The target was the small ribosomal subunit protein uS10 from Katanobacteria.

Target sequence: MAKENNNKKDNNNKLRVKLKSYDVGTIDQSTQRIVDVAIRTGAKISGPVPLPTRVEIFSYQRAANNDKRSFEQFERRTHNRIIDILDPTANTIAELSNLKLPTGVGITIKS

Starting binder, a 73-residue minibinder with three helices: GEEEEELIEEMMEFYRELMREPGIGEEEFKRRVFRFLRRLWRRYGDIDDDEIWRNVPVFWEIYRAMRRARRRQ

Modelled complex:
Amino acid sequence: MAKENNNKKDNNNKLRVKLKSYDVGTIDQSTQRIVDVAIRTGAKISGPVPLPTRVEIFSYQRAANNDKRSFEQFERRTHNRIIDILDPTANTIAELSNLKLPTGVGITIKS
Amino acid sequence: GEEEEELIEEMMEFYRELMREPGIGEEEFKRRVFRFLRRLWRRYGDIDDDEIWRNVPVFWEIYRAMRRARRRQ
């Protein structure tokens, strides 16, 4: 990626980290690890903040006996966390790239 | 989208204000976070109080960690 003088808006040296997971414990552990990386590498942070939990309910009728009172329901809760890393250093970016997060945690980084 | 960005900015501002207050105890901190989240998140869906509470403890843990890091600076 090359920096060019073409009037594109590039206001702040900011990385926005979005974490996504079905498990609140692992997403919060991962959140703390990202905060630790930013602090250790001298970057500033804004947040972390939680987005509203998405709740999905799946229900289906057991077809084997056609009993309407025999429903199965499953819930899936999706948790999201946002962390803004301000003025990240080269070390910050390197450590984020090498960071190992628990299985089931999705990470997206935008600048 | 735009609505998500507004949500993020409002939460960031709340968190920044909370980080400026010295000496908030755990119970008071969690209560303030819960009330804020309840007001804010209910604009976006029918999220019950138990789910909101589930998201409160991490804020306390991170608040403590960030205050510890400030002392090193």
């Amino acid at each position: 990626m090359a920096k060019e003088n073409n009037n594109k808006k590039d206001n702040n040296n900011k990385l926005r980290v979005k974490l996504k997971s079905y498990d609140v414990g692992t997403i919060d552990q991962s959140t703390q690890r990202i905060v630790d990386v930013a602090i250790r590498t001298g970057a500033k942070i804004s947040g972390p903040v939680p987005l509203p939990t998405r709740v999905e309910i799946f229900s289906y009728q057991r077809a084997a006996n056609n009993d309407k009172r025999s429903f199965e329901q499953f819930e899936r809760r999706t948790h999201n966390r946002i962390i803004d890393i301000l003025d990240p250093t080269a070390n910050t970016i390197a450590e984020l790239s090498n960071l190992k997060l628990p299985t089931g945690v999705g990470i997206t980084i935008k600048s | 989208g735009e609505e998500e960005e507004e949500l993020i900015e409002e939460m960031m501002e709340f968190y920044r204000e909370l980080m400026r207050e010295p000496g908030i105890g755990e119970e008071e901190f969690k209560r303030r976070v819960f009330r804020f989240l309840r007001r804010l998140w209910r604009r976006y869906g029918d999220i019950d109080d138990d789910e909101i509470w589930r998201n409160v403890p991490v804020f306390w843990e991170i608040y403590r960690a960030m205050r510890r890091a400030r002392r090193r600076q």

The site centered on the target's G47–T53 loop, which includes the nonpolar run P48, V49, P50, L51 and P52. Around it lay strand residues, among them R16, K18, S46, R77, H79, R81, I82 and D84, and a helical face running from V24 to I39. All structures and changes in binding were computed, and none was measured. Each mutant was built on and compared with the incumbent, the best design up to that point.

## Mutant 1: E5D/R54W/M66Y

With E5D/R54W/M66Y in place, the binder was predicted to underperform the starting design. In helix 3, W54 replaced an arginine lying close to the like-charged target R77 and met target V24, while Y66 lost the methionine's faint contact with target I45 and G47. In helix 1, the shorter D5 lost the salt bridge to target R16, although binder E9 formed one. No single mutation could be blamed.

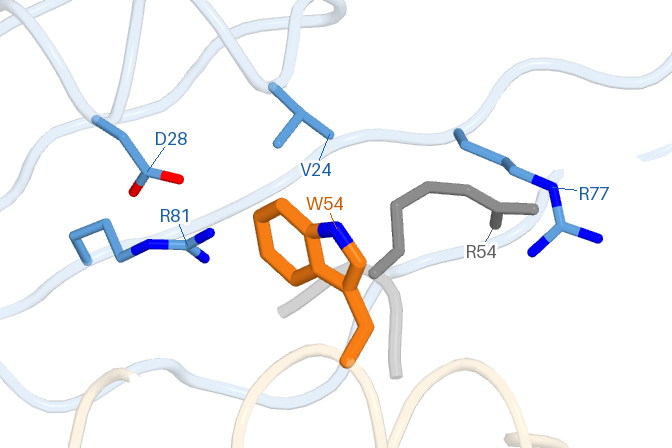
R54W near target V24, D28, R77 and R81, with the old side chain gray, the new one orange and target residues blue. In every panel, a dashed line is a polar contact in that particular model; the text counts only contacts that most of the models share.

## Mutant 2: I47D

With I47D, the target was predicted to be engaged less well than by the incumbent. Binder I47, in the loop before helix 3, had rested against target P52, whereas aspartate made no lasting contact. A small charged group was probably a poor partner for the nonpolar proline ring.

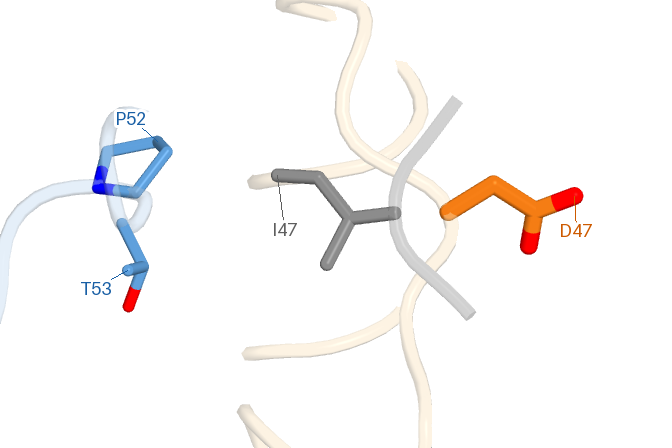
I47D beside target P52 and T53.

## Mutant 3: M66T

The computed effect of M66T was roughly neutral for binding, and the incumbent was kept. The helix 3 methionine had only grazed target I45 and G47, so threonine's lack of contact apparently cost little. Binder N55 also lost its hydrogen bond to target R81, an early hint that this bond was dispensable.

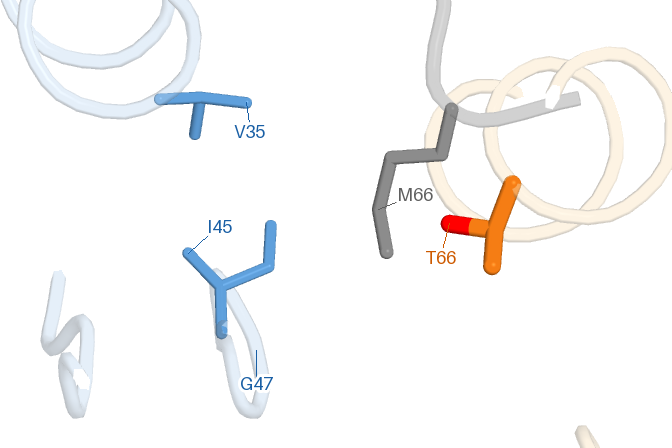
M66T near target V35, I45 and G47.

## Mutant 4: M11I/A69M

For M11I/A69M, the prediction was much weaker binding. In helix 1, M11 had spanned target V49 and P50, but the branched isoleucine reached only V49. Near the end of helix 3, A69 had fitted against target I39, a contact the larger methionine did not keep. Either loss of nonpolar contact could have contributed.

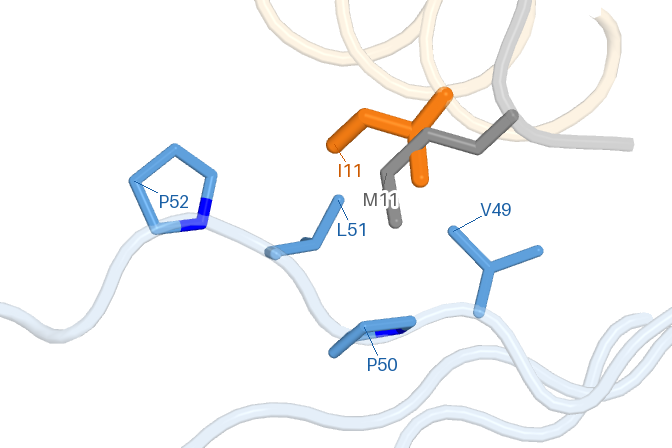
M11I beside target V49, P50, L51 and P52.

## Mutant 5: F59L/E61L

With F59L/E61L, the modelled binder may well bind more avidly, and it became the incumbent. Both positions lay in helix 3. L59 kept the phenylalanine's contacts with target P48 and P50 but not V49, and L61 only brushed target Q32, as glutamate had. Elsewhere, binder Y44 gained target P52 and binder E9 paired with target R16, while binder I8 and M11 lost target L51 and P50, respectively. These mixed changes did not clearly explain the gain.

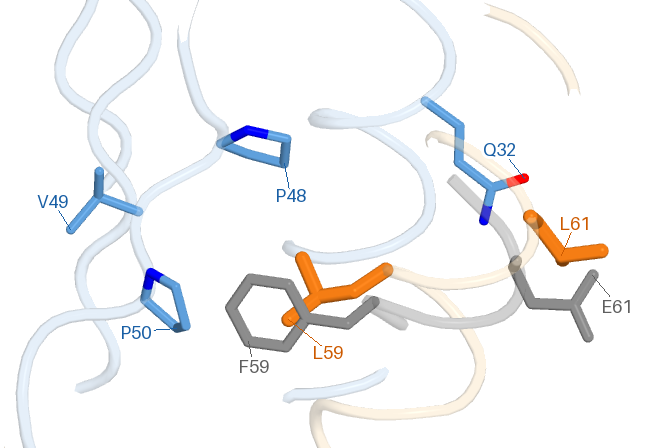
F59L/E61L with target Q32, P48, V49 and P50.

## Mutant 6: M11L

M11L was predicted to fall short of the incumbent. Leucine touched target V49 just as methionine had, but binder Y15, one helical turn away, lost a hydrogen bond to the backbone of target P48. Together with mutant 4, this suggested that an unbranched, flexible side chain fitted best at binder position 11.

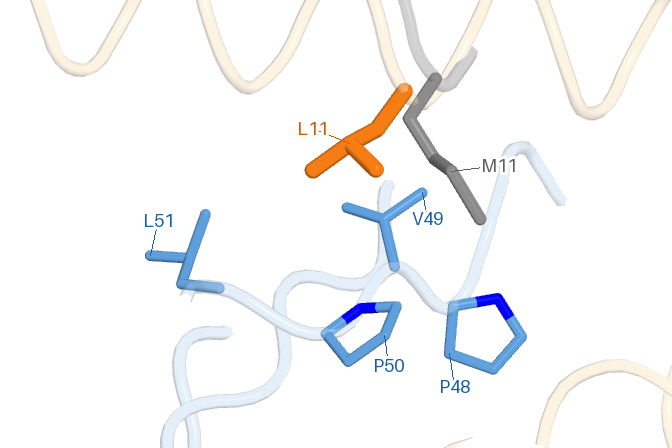
M11L beside target P48, V49, P50 and L51.

## Mutant 7: I8T

With I8T, the target was engaged about as well as before in the prediction, and the incumbent stayed. The helix 1 isoleucine had contacted target V49 and I82, and threonine retained I82. Its similar branched shape may have preserved enough of the fit despite the added hydroxyl.

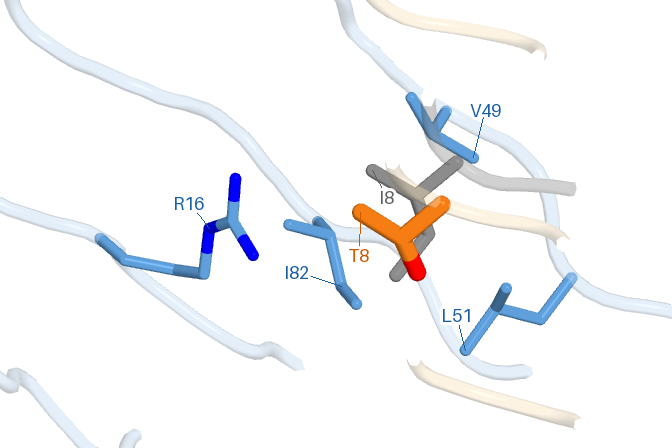
I8T among target R16, V49, L51 and I82.

## Mutant 8: W41K

The computed effect of W41K was strongly unfavorable for binding. In helix 2, W41 had covered target P50, L51 and P52 and donated a hydrogen bond to the P50 backbone. Lysine kept none of this, and binder L37 and Y44 lost their contacts with the same target prolines. The broad indole ring appeared to anchor this whole patch.

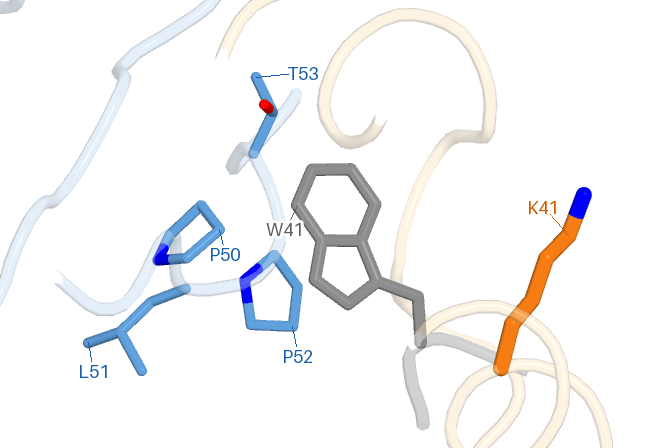
W41K against target P50, L51, P52 and T53.

## Mutant 9: I8A/Y15F/W41F

For I8A/Y15F/W41F, the predicted result was much poorer binding. A8 only skimmed target R16, V49 and I82. F15, lacking tyrosine's hydroxyl, lost the hydrogen bond to the target P48 backbone as well as contact with G47 and P48. F41 still covered target P50, L51 and P52 but could not donate a hydrogen bond. The lost backbone bonds were plausible causes, though neither was isolated.

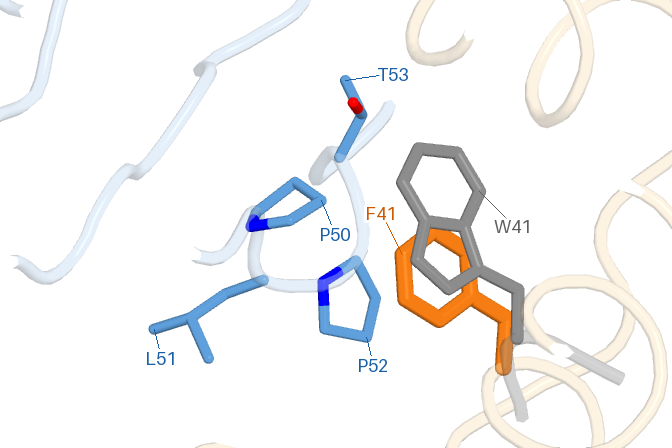
W41F against target P50, L51, P52 and T53.

## Mutant 10: L37F/L61Y

With L37F/L61Y, the modelled binder may well bind far less avidly. F37 in helix 2 touched target P50, as leucine had, and Y61 exchanged a marginal contact with target Q32 for a hydrogen bond to target D36. However, binder Y44, E51 and I62 lost their links to target P52, R77 and Q32, respectively. The added bulk may have disturbed the seating of the helices.

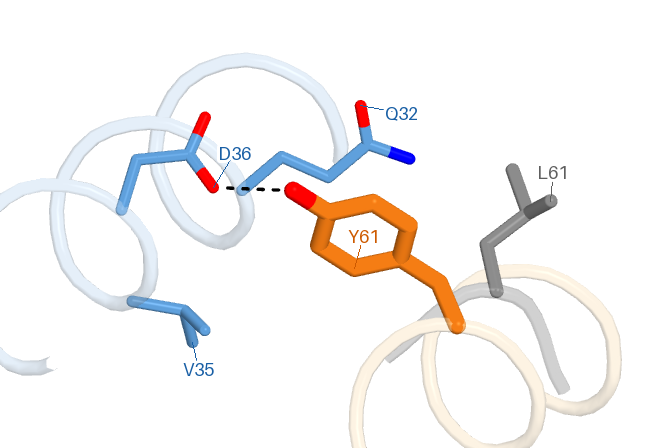
L61Y near target Q32, V35 and D36.

## Mutant 11: E5D/L7F/E51I

With E5D/L7F/E51I in place, the binder was predicted to trail the incumbent. F7 in helix 1 added target L51 to the existing P52 contact, but D5 again lost the salt bridge to target R16. In helix 3, E51 had hydrogen-bonded to target T53 and paired with target R77, whereas isoleucine merely leaned on R77. The lost polar interactions probably outweighed any nonpolar gain.

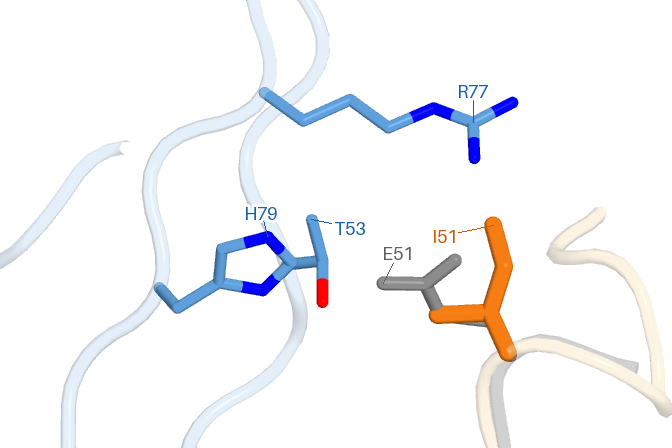
E51I near target T53, R77 and H79.

## Mutant 12: E4P/L7M/N55L

With E4P/L7M/N55L, the target was predicted to be engaged better, and this mutant became the incumbent. P4, just before helix 1, gave up steady contact with target L51, while M7 reached both target L51 and P52. L55 in helix 3 stayed against target P50 but lost asparagine's hydrogen bond to target R81. Binder D48 gained a salt bridge to target R77, and binder E51 a hydrogen bond to target H79. A more nonpolar cover over the target loop may have helped, but credit could not be divided here.

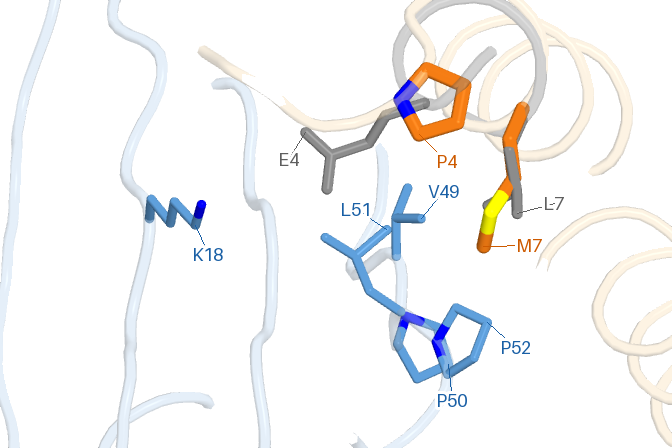
L7M and E4P with target K18, V49, P50, L51 and P52.

## Mutant 13: E5Y/W41I/G45M

The computed effect of E5Y/W41I/G45M was highly unfavorable for binding. Y5 replaced the salt bridge to target R16 with a hydrogen bond and side-chain contact. I41 touched only target P50, without the backbone hydrogen bond, and M45, in the loop after helix 2, spread over target P50, L51 and P52. The binder shifted on the target, suggesting that covering this patch from another position did not replace the tryptophan anchor.

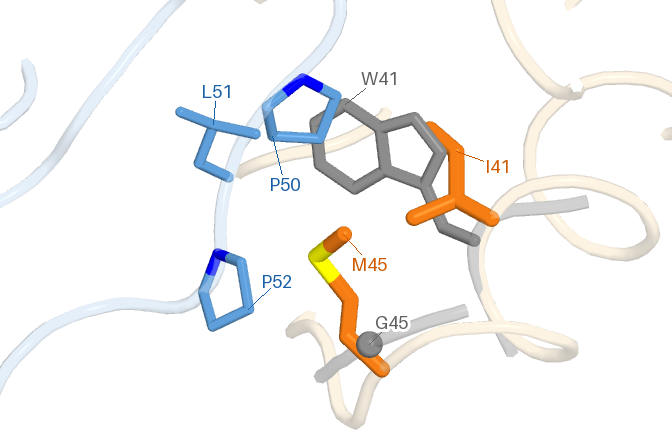
W41I and G45M by target P50, L51 and P52, with the old binder laid onto the new pose.

## Mutant 14: G1A/E5D/L55R

For G1A/E5D/L55R, the prediction was substantially worse binding. The binder's first residue stayed clear of the target, and D5 retained only a faint contact with target R16. R55 kept target P50 and hydrogen-bonded to target T53, but brought a positive charge close to target R81. The links from binder D48 to target R77 and binder E51 to target H79 disappeared. Repulsion on this basic surface may have compounded the loss at position 5.

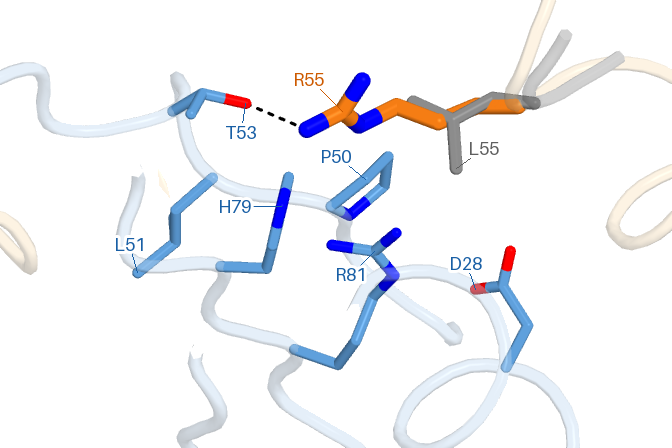
L55R among target D28, P50, L51, T53, H79 and R81.

## Mutant 15: M12Q

With M12Q, the modelled binder may well hold the target more tightly, and it became the incumbent. The helix 1 methionine had lain across target S46, G47, V49 and D84 without hydrogen bonding. Glutamine gave up G47 and V49 but hydrogen-bonded to S46 and D84. An amide of similar length evidently suited the hydroxyl and carboxylate at this polar edge of the site.

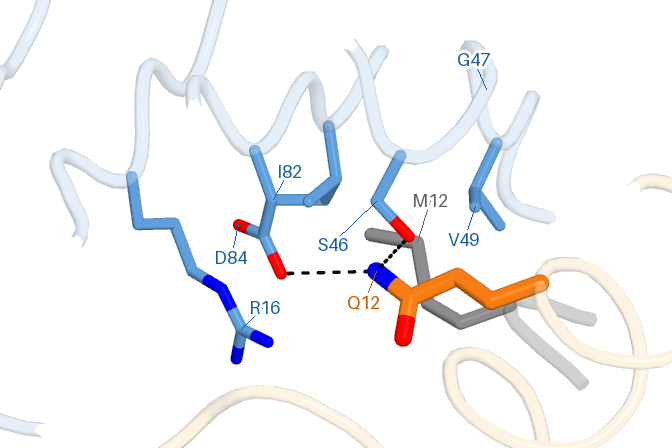
M12Q among target R16, S46, G47, V49, I82 and D84.

## Mutant 16: E3D/Q12M/D46Y

With E3D/Q12M/D46Y in place, the binder was predicted to roughly match the incumbent, which was retained. D3 preserved the salt bridge to target K18, and M12 traded glutamine's hydrogen bonds for its former contacts. In the binder loop, Y46 met target P52 and T53 and hydrogen-bonded to target R77, where aspartate had only grazed P52. Tyrosine may have offset the reversion at position 12, but it was not tested alone.

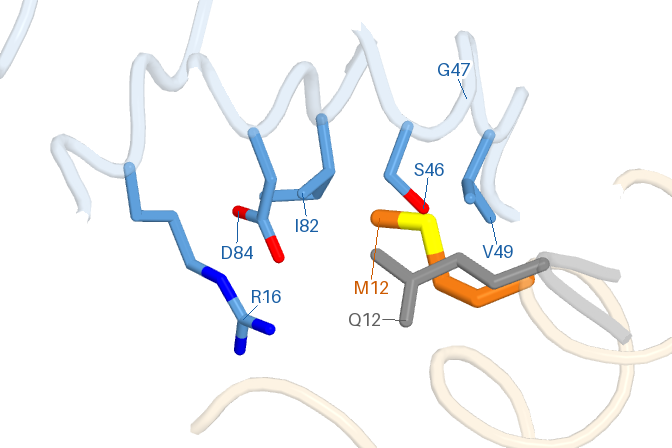
Q12M among target R16, S46, G47, V49, I82 and D84.

## Mutant 17: E2D/R16M/L59A

With E2D/R16M/L59A, the target was predicted to be engaged far less well. Binder position 2 made no lasting contact either way, and binder R16, in helix 1, had only brushed target S46 before methionine lost even that. A59 kept a faint contact with target P48 but not P50. These small direct changes explained little, although binder I8 also lost target I82 and binder D48 lost target R77. Truncating L59 may have loosened the packing beneath the interface.

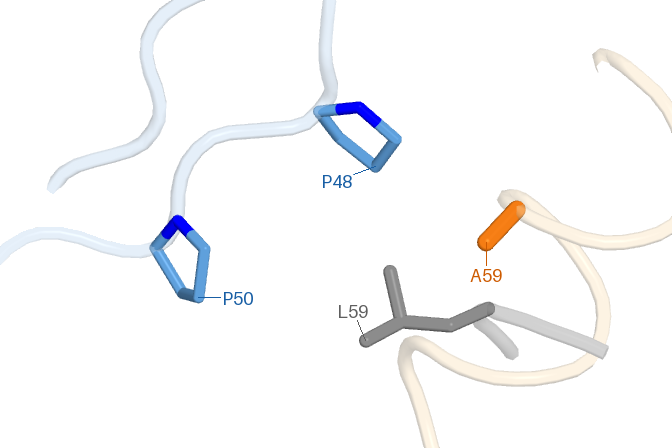
L59A beside target P48 and P50.

## Mutant 18: W41Y

The computed effect of W41Y was unfavorable for binding. Tyrosine kept the hydrogen bond to the target P50 backbone and the contacts with target P50 and P52, but missed target L51. Binder D48 also lost its salt bridge to target R77. An aromatic hydrogen-bond donor thus seemed insufficient without the full breadth of the indole.

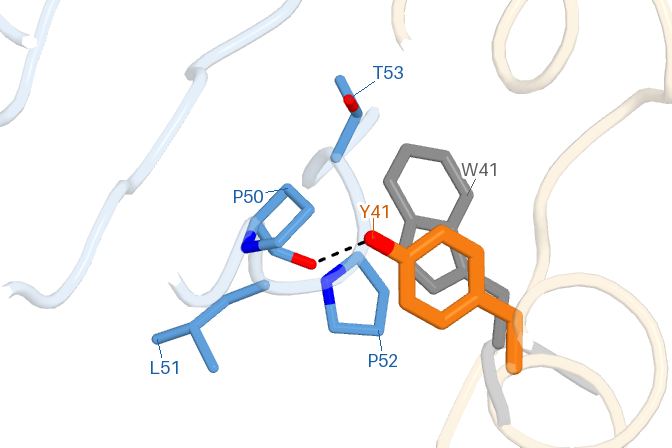
W41Y against target P50, L51, P52 and T53.

## Mutant 19: P4E

For P4E, the predicted result was weaker binding. In this incumbent, P4 rested against target L51. Glutamate kept that contact and formed a salt bridge to target K18, but binder E3 lost its own, so the bridge merely changed hands. The reversion isolated a benefit of proline, whose rigidity may have steadied the start of helix 1.

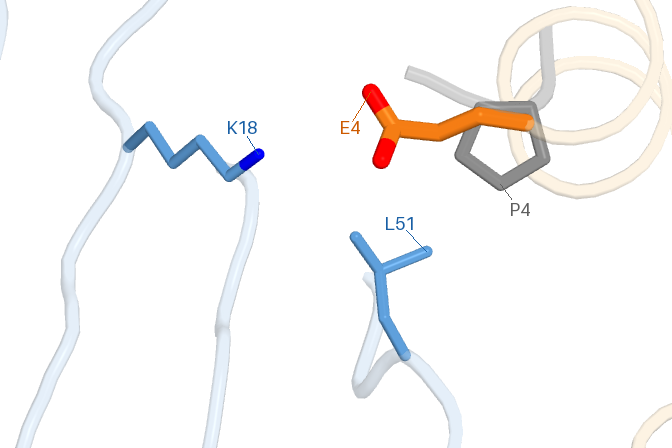
P4E near target K18 and L51.

## Final design and requirements of the target

The overall best design was mutant 15, which carried E4P/L7M/M12Q/N55L/F59L/E61L. It was predicted to bind far better than the starting design, with a confidently modelled interface.

Final sequence: GEEPEEMIEEMQEFYRELMREPGIGEEEFKRRVFRFLRRLWRRYGDIDDDEIWRLVPVLWLIYRAMRRARRRQ

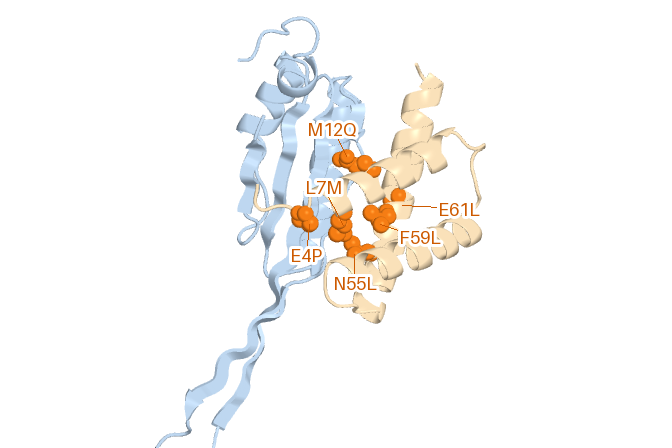
The whole final complex, with the target pale blue, the binder pale orange and side chains that differ from the start as orange spheres.

The predictions favored a nonpolar cover over the target's P48–P52 segment, secured by hydrogen bonds to its backbone. Binder W41 supplied both features, and every design that replaced it fared worse. Y15 played a similar part at target P48, although it was never changed alone. Around them, the favored binder residues were the unbranched M11, the nonpolar I47 and, on evidence from combined mutations, M7, L37, L55 and L59. Position 8 tolerated threonine, and position 66 appeared to matter little.

At the rim, the predictions favored matched polar groups: binder Q12 for target S46 and D84, an acid at position 3 for target K18, the reach of E5 for target R16, and D48 and E51 for the surface around target R77. Proline was preferred to glutamate at binder position 4. The changes to avoid were a charge at binder position 41 or 47 and branching at 11. Less certainly, the predictions also disfavored arginine at 55, a shorter acid at 5, loss of the acid at 51, alanine at 59 and added bulk at 37, 61 or 69.